Nanobody variants against a winged helix-turn-helix regulator

The binder, a nanobody (VHH), covered one face of a helix and the neighboring strands and loop of its target, a winged helix-turn-helix transcriptional regulator from Hyphomicrobiales. Nothing described here was made or assayed; all structures and effects on binding were predictions.

Target sequence: MAGQLNALAHPARLEILRHLSAAGCCCCKDVVETLDLAQSTVSQHLKILVAAGLVRYAPDRQRSRYEIDRRAVANLARSVTGFLDGCCAGGPCGSP

Starting binder: QVQLQESGGGSVQPGGSLTLSCAASGYISDIFAYGWFRQAPGKENEGVAAIVVTNGSTTYADSVKGRFTISRDNAKDTVYLRMNSLKPEDTAIYYCASHELTGGYDGYFDYWGQGTQVTVSS

The two are predicted to dock like this:
Amino acid sequence: MAGQLNALAHPARLEILRHLSAAGCCCCKDVVETLDLAQSTVSQHLKILVAAGLVRYAPDRQRSRYEIDRRAVANLARSVTGFLDGCCAGGPCGSP
Amino acid sequence: QVQLQESGGGSVQPGGSLTLSCAASGYISDIFAYGWFRQAPGKENEGVAAIVVTNGSTTYADSVKGRFTISRDNAKDTVYLRMNSLKPEDTAIYYCASHELTGGYDGYFDYWGQGTQVTVSS
Repeated sequence: MAGQLNALAHPARLEILRHLSAAGCCCCKDVVETLDLAQSTVSQHLKILVAAGLVRYAPDRQRSRYEIDRRAVANLARSVTGFLDGCCAGGPCGSP
Repeated sequence: QVQLQESGGGSVQPGGSLTLSCAASGYISDIFAYGWFRQAPGKENEGVAAIVVTNGSTTYADSVKGRFTISRDNAKDTVYLRMNSLKPEDTAIYYCASHELTGGYDGYFDYWGQGTQVTVSS
């Protein structure tokens, strides 16, 4: 959980995930063309997301392709929600 | 510079097994992932399997899923492709490739081996 949250703690990586979610799968060049970022910057962010297990890395015709790992993202969402709900046990946050 | 050298290719009968090896040398500390690719006669190059160095995650082409296994040894200098239940359509030149942490920005793998022939026929 913490390692994956750390991987999401960057505006560019959140935007990359949003793009991959809409596109299905992309190579690094496709992401660069959509997001106004340097190719080396996008590549670095994609590799961070892969290392955290939020993006899948696959070979395709001499190239690499990146796909959002929808199961991993859904599992993270449930884990975060469950953790924060537990922190607020006994009522909504802000209850007297 | 990274140098990649494949070995373990050869001829087998359908249903047979082979294990390919890829020895990596040079500046290997910058490798992000290894991949195995193949090119059959008259076909485009095809990605077969990949392994990410940092977390060990693996991916496979649908055509080989359940039959092939990519792995890396504890020394982290050799990548293997264990091929079981081989079929005539697996006949190809198999290439090992590496994707560098500071490279492959356009999506291409940075370094390639010379290839090793695998032939599946009776």

Residues were numbered sequentially along each chain, without an antibody numbering scheme. The covered helix carried target Q39, S43, K47, V50 and A51, a strand carried Y57 and A58, and the loop ran from P59 to S64. Each variant was compared with the template, the best design up to that point. Changed residues belonged to the binder, and their contact partners to the target.

The first variant was L101W+Y108G+F109I, all in CDR3. L101 had hydrogen-bonded to K47 through its backbone, Y108 had packed on Q62 and R63, and F109 had lain against Y57, R63 and S64, with a backbone bond to Q62. The variant ranked higher and became the template. W101 added packing on K47 and A51, whereas G108 and I109 only grazed the target and the binder's framework lost its packing on Q62. The broad indole plausibly covered the helix better, but the three changes were not separated.

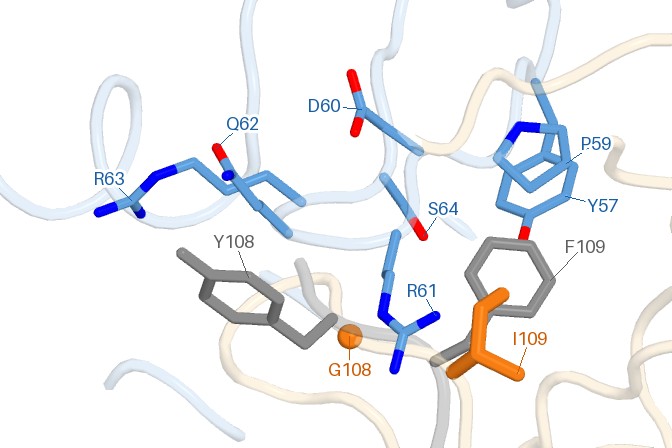
F109I and Y108G beside target Y57 and P59 through S64, with old side chains gray, new ones orange and target residues blue. These views use one predicted model apiece and draw its polar contacts as dashes; the description keeps to bonds found in a majority of the models.

H99E+Y105E+G107D also lay in CDR3. H99 had hydrogen-bonded to K47, Y57 and S64, Y105 had packed on S40 and S43, and G107 had made backbone bonds to S64. This combination outperformed the template in silico and replaced it. E99 formed a salt bridge with K47 while retaining the bonds to Y57 and S64. E105 kept only a backbone bond to Q39, and D107 packed on C28 and R63. Added negative charge probably suited a surface bearing lysine and arginine.

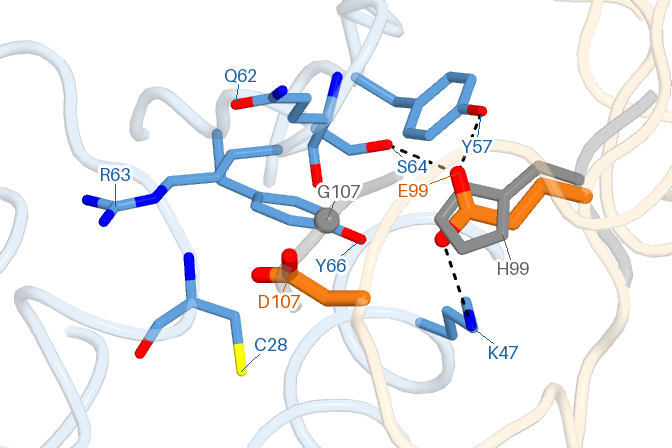
H99E and G107D with target C28, K47, Y57, R63 and S64.

W101Y exchanged the CDR3 tryptophan, which now packed on K47, I48 and A51, for a smaller aromatic residue. It scored below the template. Y101 packed on K47 alone, suggesting that the larger ring system was needed to span the neighboring nonpolar side chains of the helix.

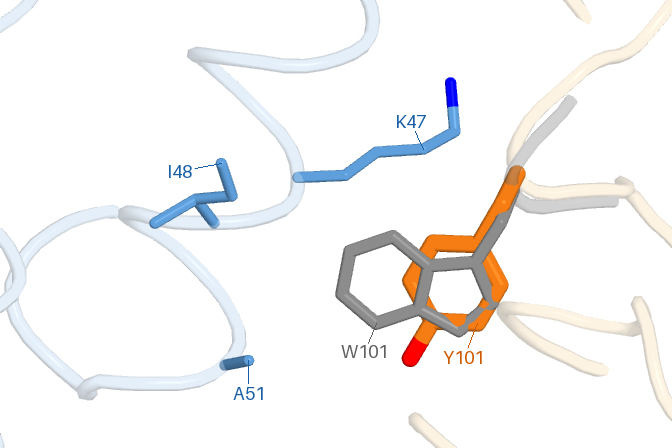
W101Y with target K47, I48 and A51.

D107S+G108N+I109G rewrote a stretch of CDR3 in which D107 had packed on C28 and R63, while G108 and I109 had touched the target only lightly. The variant ranked lower. N108 hydrogen-bonded to the backbone of R61 and R63 and packed on Q62, but S107 made little contact and G109 none that persisted. The new bonds may not have offset the lost charge and a more flexible loop.

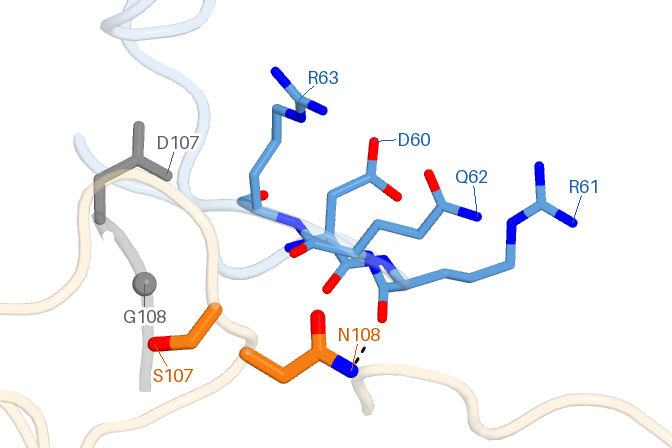
G108N and D107S near target D60 through R63, with the old binder laid onto the new pose.

In N55S+E99H+I109N, N55 of CDR2 had bonded to the backbone of V50 and A51, E99 had paired with K47, and I109 had brushed Y57 and P59. The result scored far below the template. S55, perhaps too short, lost the backbone bonds, and N109 remained peripheral. H99 still hydrogen-bonded to K47 and S64 but formed no salt bridge. Binder D107 took up a salt bridge with K47, which evidently did not compensate.

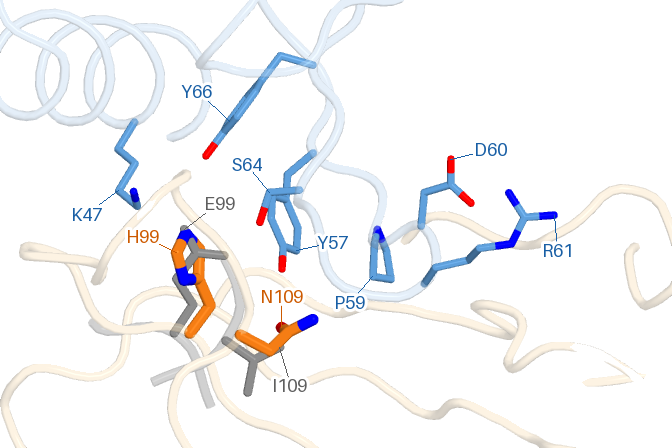
E99H and I109N with target K47, Y57, P59 and S64.

F32D+D106S+D107N combined one CDR1 change with two in CDR3. F32 had packed on K47, V50 and Y57, D106 had grazed Q39, and D107 had rested on C28 and R63. The variant underperformed severely in silico, and no reliable binding geometry emerged. A carboxylate would be a poor match for the largely nonpolar site of F32, although the loss of two CDR3 acids could also have contributed.

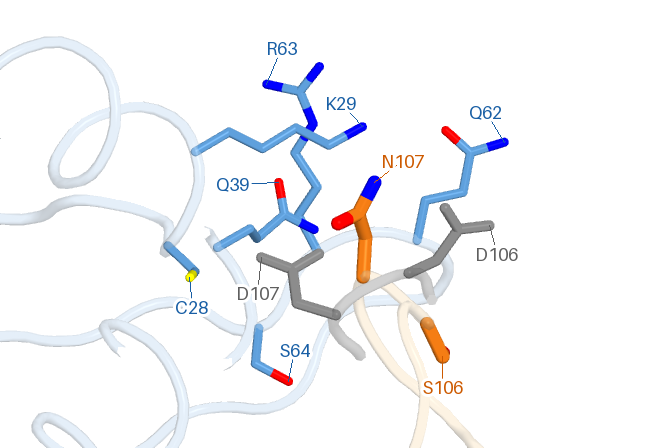
D107N and D106S near target C28, Q39, Q62 and R63, with the variant laid onto the template's pose.

F32L changed only the CDR1 ring that lay against K47, V50 and Y57, keeping the position hydrophobic. It ranked far lower, and the model could not place the binder with confidence. Hydrophobicity alone thus seemed insufficient, possibly because branched leucine lacked the flat face of phenylalanine.

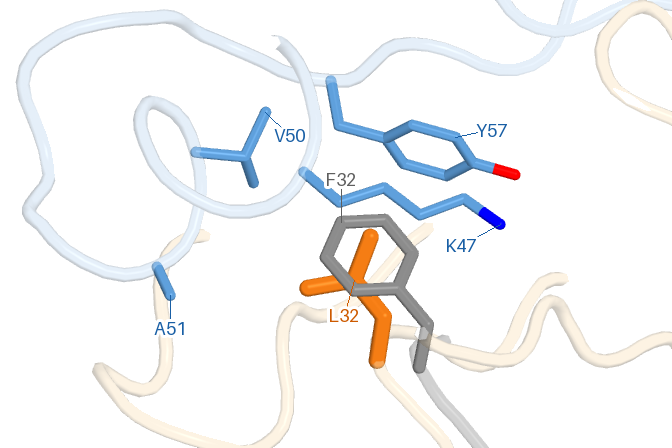
F32L with target K47, V50, A51 and Y57.

A33W+A50W+E105Q enlarged two alanines and neutralized a CDR3 acid. Binder A33 (CDR1) had packed on Y57, binder A50 (CDR2) on Y57 and P59, and E105 had made a backbone bond to Q39. The variant scored far below the template. Both tryptophans reached target P59, and W33 also met Y57, but Q105 lost its bond and the binder shifted. Binder V52 and T59 lost their contacts with Y57, so the added bulk probably pushed the binder out of its close fit on the strand.

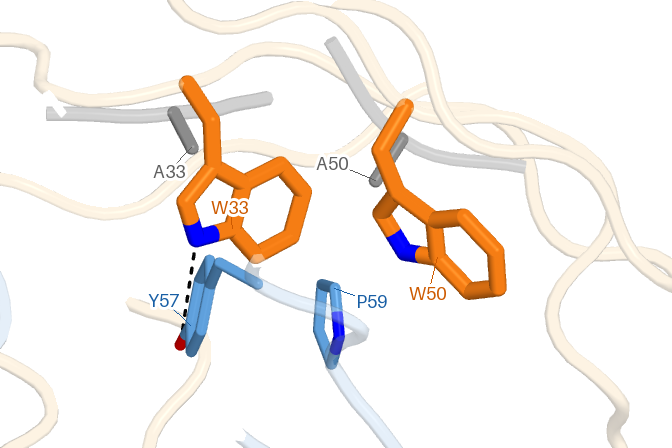
A50W and A33W with target Y57 and P59.

F32M placed a flexible, sulfur-containing side chain at the CDR1 contact with K47, V50 and Y57. In silico it underperformed by a wide margin, with no dependable pose. Methionine approaches phenylalanine in size, so the result pointed to a need for ring shape or rigidity.

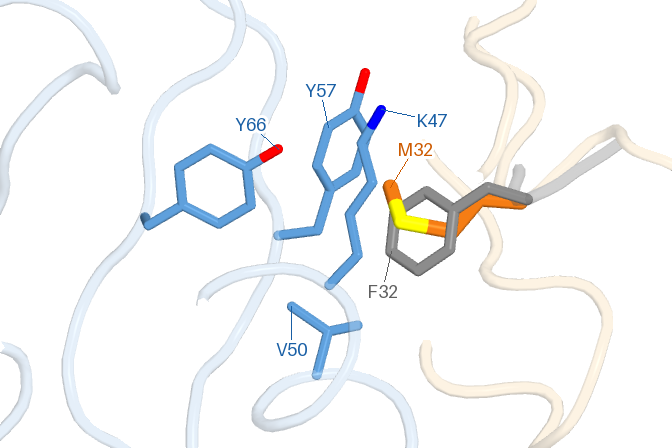
F32M with target K47, V50, Y57 and Y66.

D107S+G108D+I109W moved the CDR3 acid one position along and added an indole. Of the original residues, only D107 had packed appreciably, on C28 and R63. This variant ranked far lower. W109 packed on Y57 and R63 and hydrogen-bonded to S64, whereas S107 and D108 made only glancing contact. An acid at 108 apparently could not stand in for one at 107, even with more packing next door.

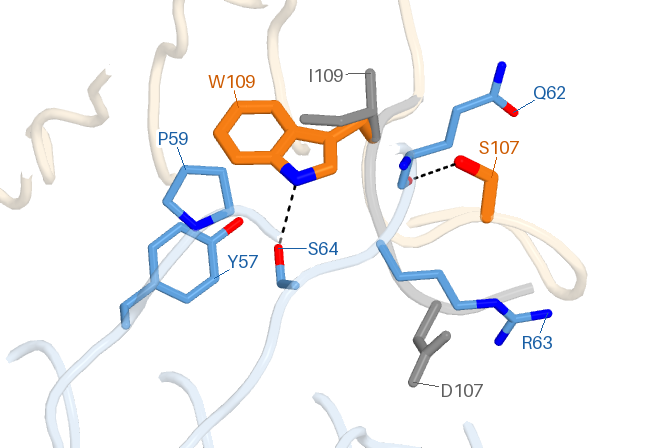
D107S and I109W near target Y57, P59 and Q62 through S64, with the old binder laid onto the new pose.

N55F+T102E+D107L altered the CDR2 asparagine bonded to the backbone of V50 and A51, a CDR3 threonine that skimmed Q44, and the aspartate on C28 and R63. It scored well below the template. F55 packed on A51 but could not donate side-chain hydrogen bonds, and E102 and L107 hardly engaged the target. Replacing polar groups with hydrophobic ones at 55 and 107 was the likely cost.

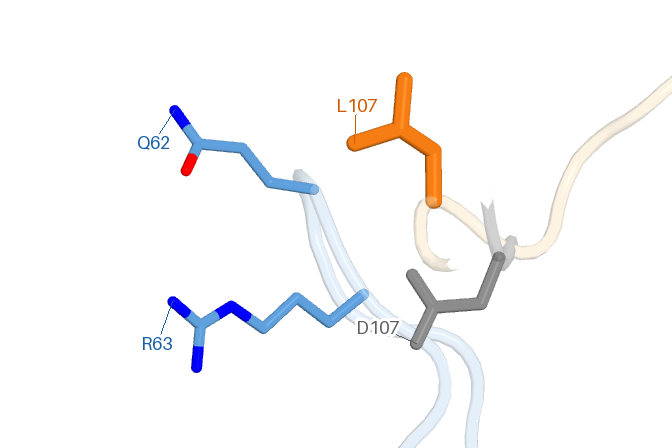
D107L near target Q62 and R63, with the old binder laid onto the new pose.

In V52I+W101D+G108Q, V52 of CDR2 had packed on V50 and Y57, W101 had covered K47, I48 and A51, and G108 had lightly touched Q62 and S64. The variant ranked far below the template. I52 preserved the valine's contacts and Q108 added little, while D101 scarcely reached K47 despite its opposite charge. As with W101Y, lost coverage of the helix offered a plausible explanation.

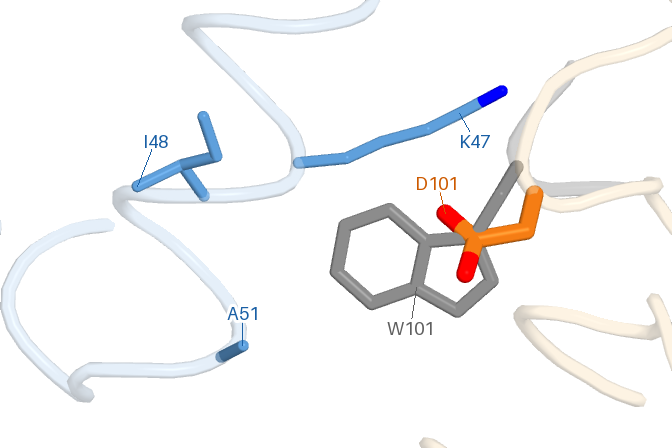
W101D with target K47, I48 and A51.

F32L+T59N+D107N changed one residue in each CDR. F32 had packed on K47, V50 and Y57, binder T59 had bonded to the backbone of Y57, and D107 had packed on C28 and R63. The combination underperformed heavily in silico and yielded no trustworthy pose. F32L alone had done the same, so little could be inferred about either asparagine.

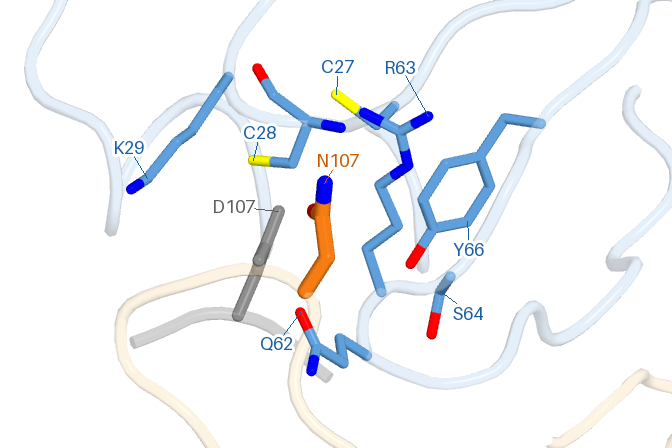
D107N with target C27 through K29, Q62 through S64, and Y66.

A33R+T54I+D106N replaced the CDR1 alanine against Y57 and two marginal residues, T54 of CDR2 near A51 and D106 of CDR3 near Q39. It scored far lower, and the placement of the binder was uncertain. Arginine may have been too large for position 33, as tryptophan seemed to be, but neither was tried alone.

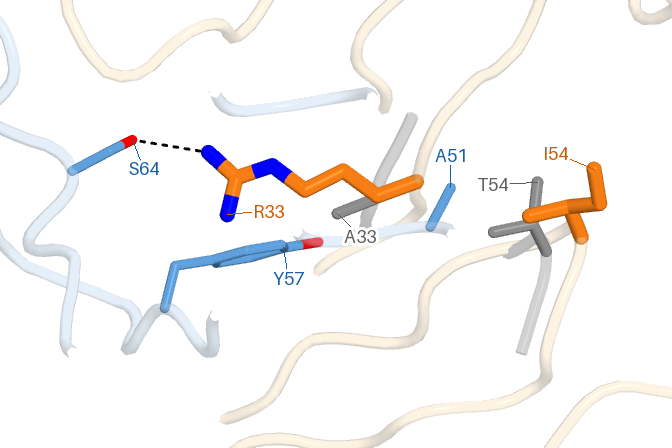
A33R and T54I with target A51, Y57 and S64.

F32Q put a neutral amide in place of the CDR1 ring on K47, V50 and Y57. The variant ranked far lower, without a credible pose. Together with leucine and methionine, glutamine suggested that this site favored an aromatic ring over both polar and aliphatic chains.

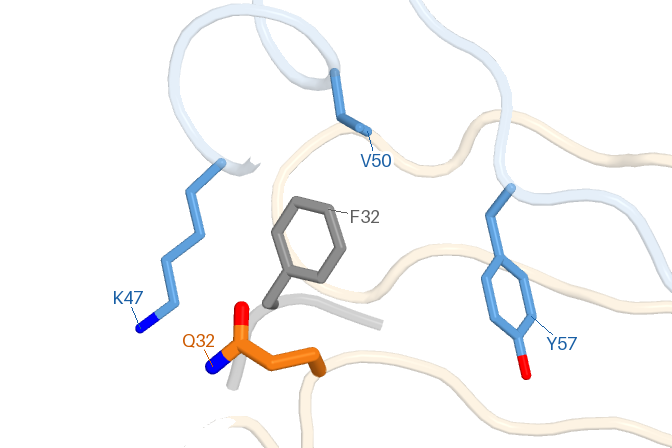
F32Q with target K47, V50 and Y57.

G108D added an acid to CDR3 where glycine had only skirted Q62 and S64. It underperformed the template in silico. D108 formed no salt bridge with nearby R63, binder D107 picked up contacts with C27 and K29, and E99 lost its hydrogen bond to Y57. Glycine may have permitted a loop conformation that a side chain disturbed.

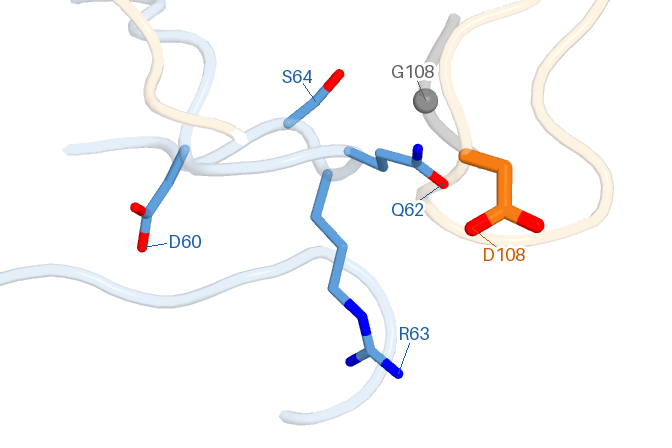
G108D with target D60, Q62, R63 and S64.

T59Y replaced the CDR2 threonine that hydrogen-bonded to the backbone of Y57. The variant scored above the template and was carried forward. Y59 gave up that bond and packed on target A58 and P59, a nonpolar surface suited to an aromatic ring. Elsewhere, binder D107 lost its packing on R63 and gained a hydrogen bond to S43 and a salt bridge with K47, so part of the benefit may have been indirect.

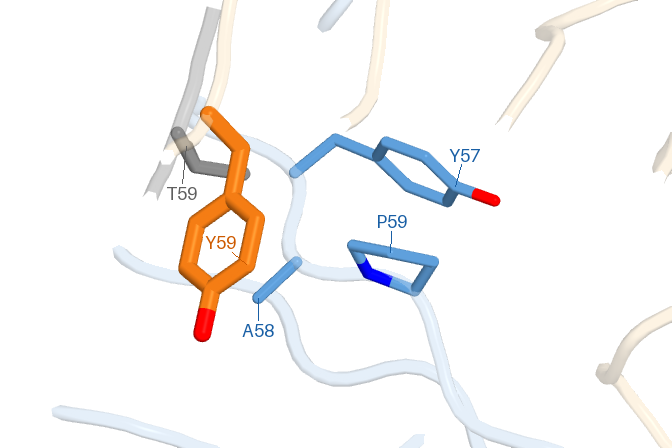
T59Y with target Y57, A58 and P59.

T54E+D107K+I109S was built on this new template. T54 had grazed A51, and I109 had made backbone bonds to D60 and R61. D107 had paired with K47, hydrogen-bonded to S43 and Y66, and made backbone bonds to Q62 and S64. The variant ranked lower. E54 packed on A51, but K107 retained only faint contacts and S109 had no stable partner. Reversing the charge beside target K47 probably helped dismantle the polar network.

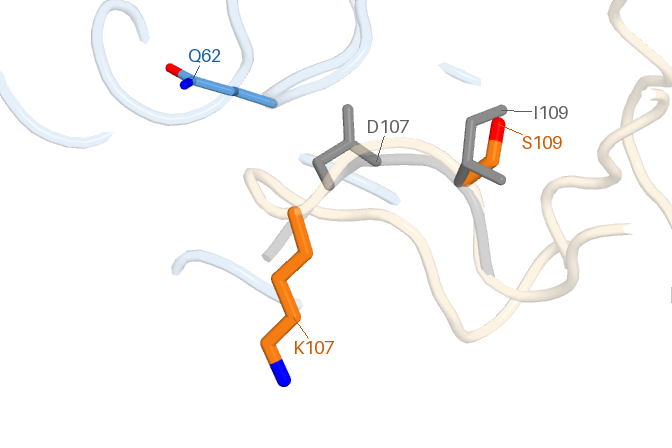
D107K and I109S near target Q62, with the old binder laid onto the new pose.

F32W+D106K+I109V changed the CDR1 ring on K47, V50 and Y57, the CDR3 aspartate now packed on Q62, and the isoleucine bonded to D60 and R61. It scored far below the template. W32 kept the same packing partners, K106 only grazed Q39, and V109 retained the bond to R61. Binder E99 lost its packing on Y57, and D107 its contacts with S43. Either the larger ring or the added positive charge could have been responsible.

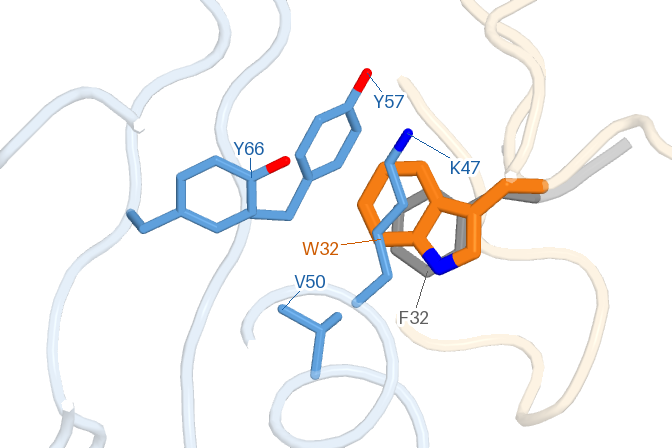
F32W with target K47, V50, Y57 and Y66.

The best design overall was therefore the T59Y variant, carrying T59Y+H99E+L101W+Y105E+G107D+Y108G+F109I relative to the start. It ranked far higher than the starting binder, and its interface was predicted with confidence.

Final binder: QVQLQESGGGSVQPGGSLTLSCAASGYISDIFAYGWFRQAPGKENEGVAAIVVTNGSTYYADSVKGRFTISRDNAKDTVYLRMNSLKPEDTAIYYCASEEWTGGEDDGIDYWGQGTQVTVSS

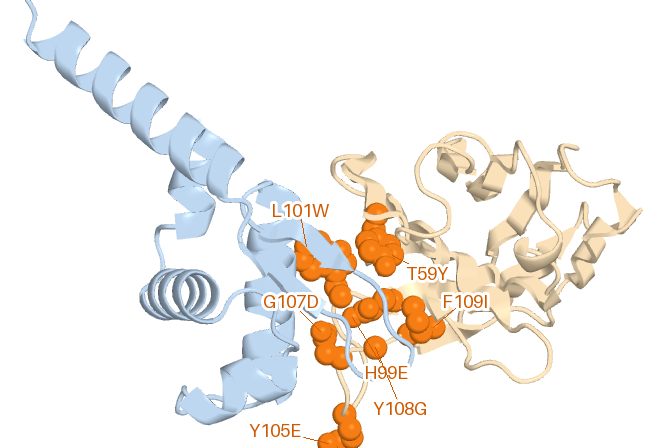
The final complex, with the target pale blue, the binder pale orange and side chains that differ from the start as orange spheres.

The predictions favored a binder that enclosed target K47 and Y57 with both rings and acids. Single changes gave the clearest support to phenylalanine at binder position 32, on K47, V50 and Y57; tryptophan at 101, across K47, I48 and A51; tyrosine at 59, on A58 and P59; and glycine over aspartate at 108. Combined changes suggested keeping E99 and D107 as salt-bridge partners for K47, N55 as a donor to the backbone of V50 and A51, and alanines at 33 and 50 against the strand. The computed outcomes argued against non-aromatic residues at 32, smaller residues at 101 and, less directly, bulk at 33 and 50 or positive charge at 106 and 107.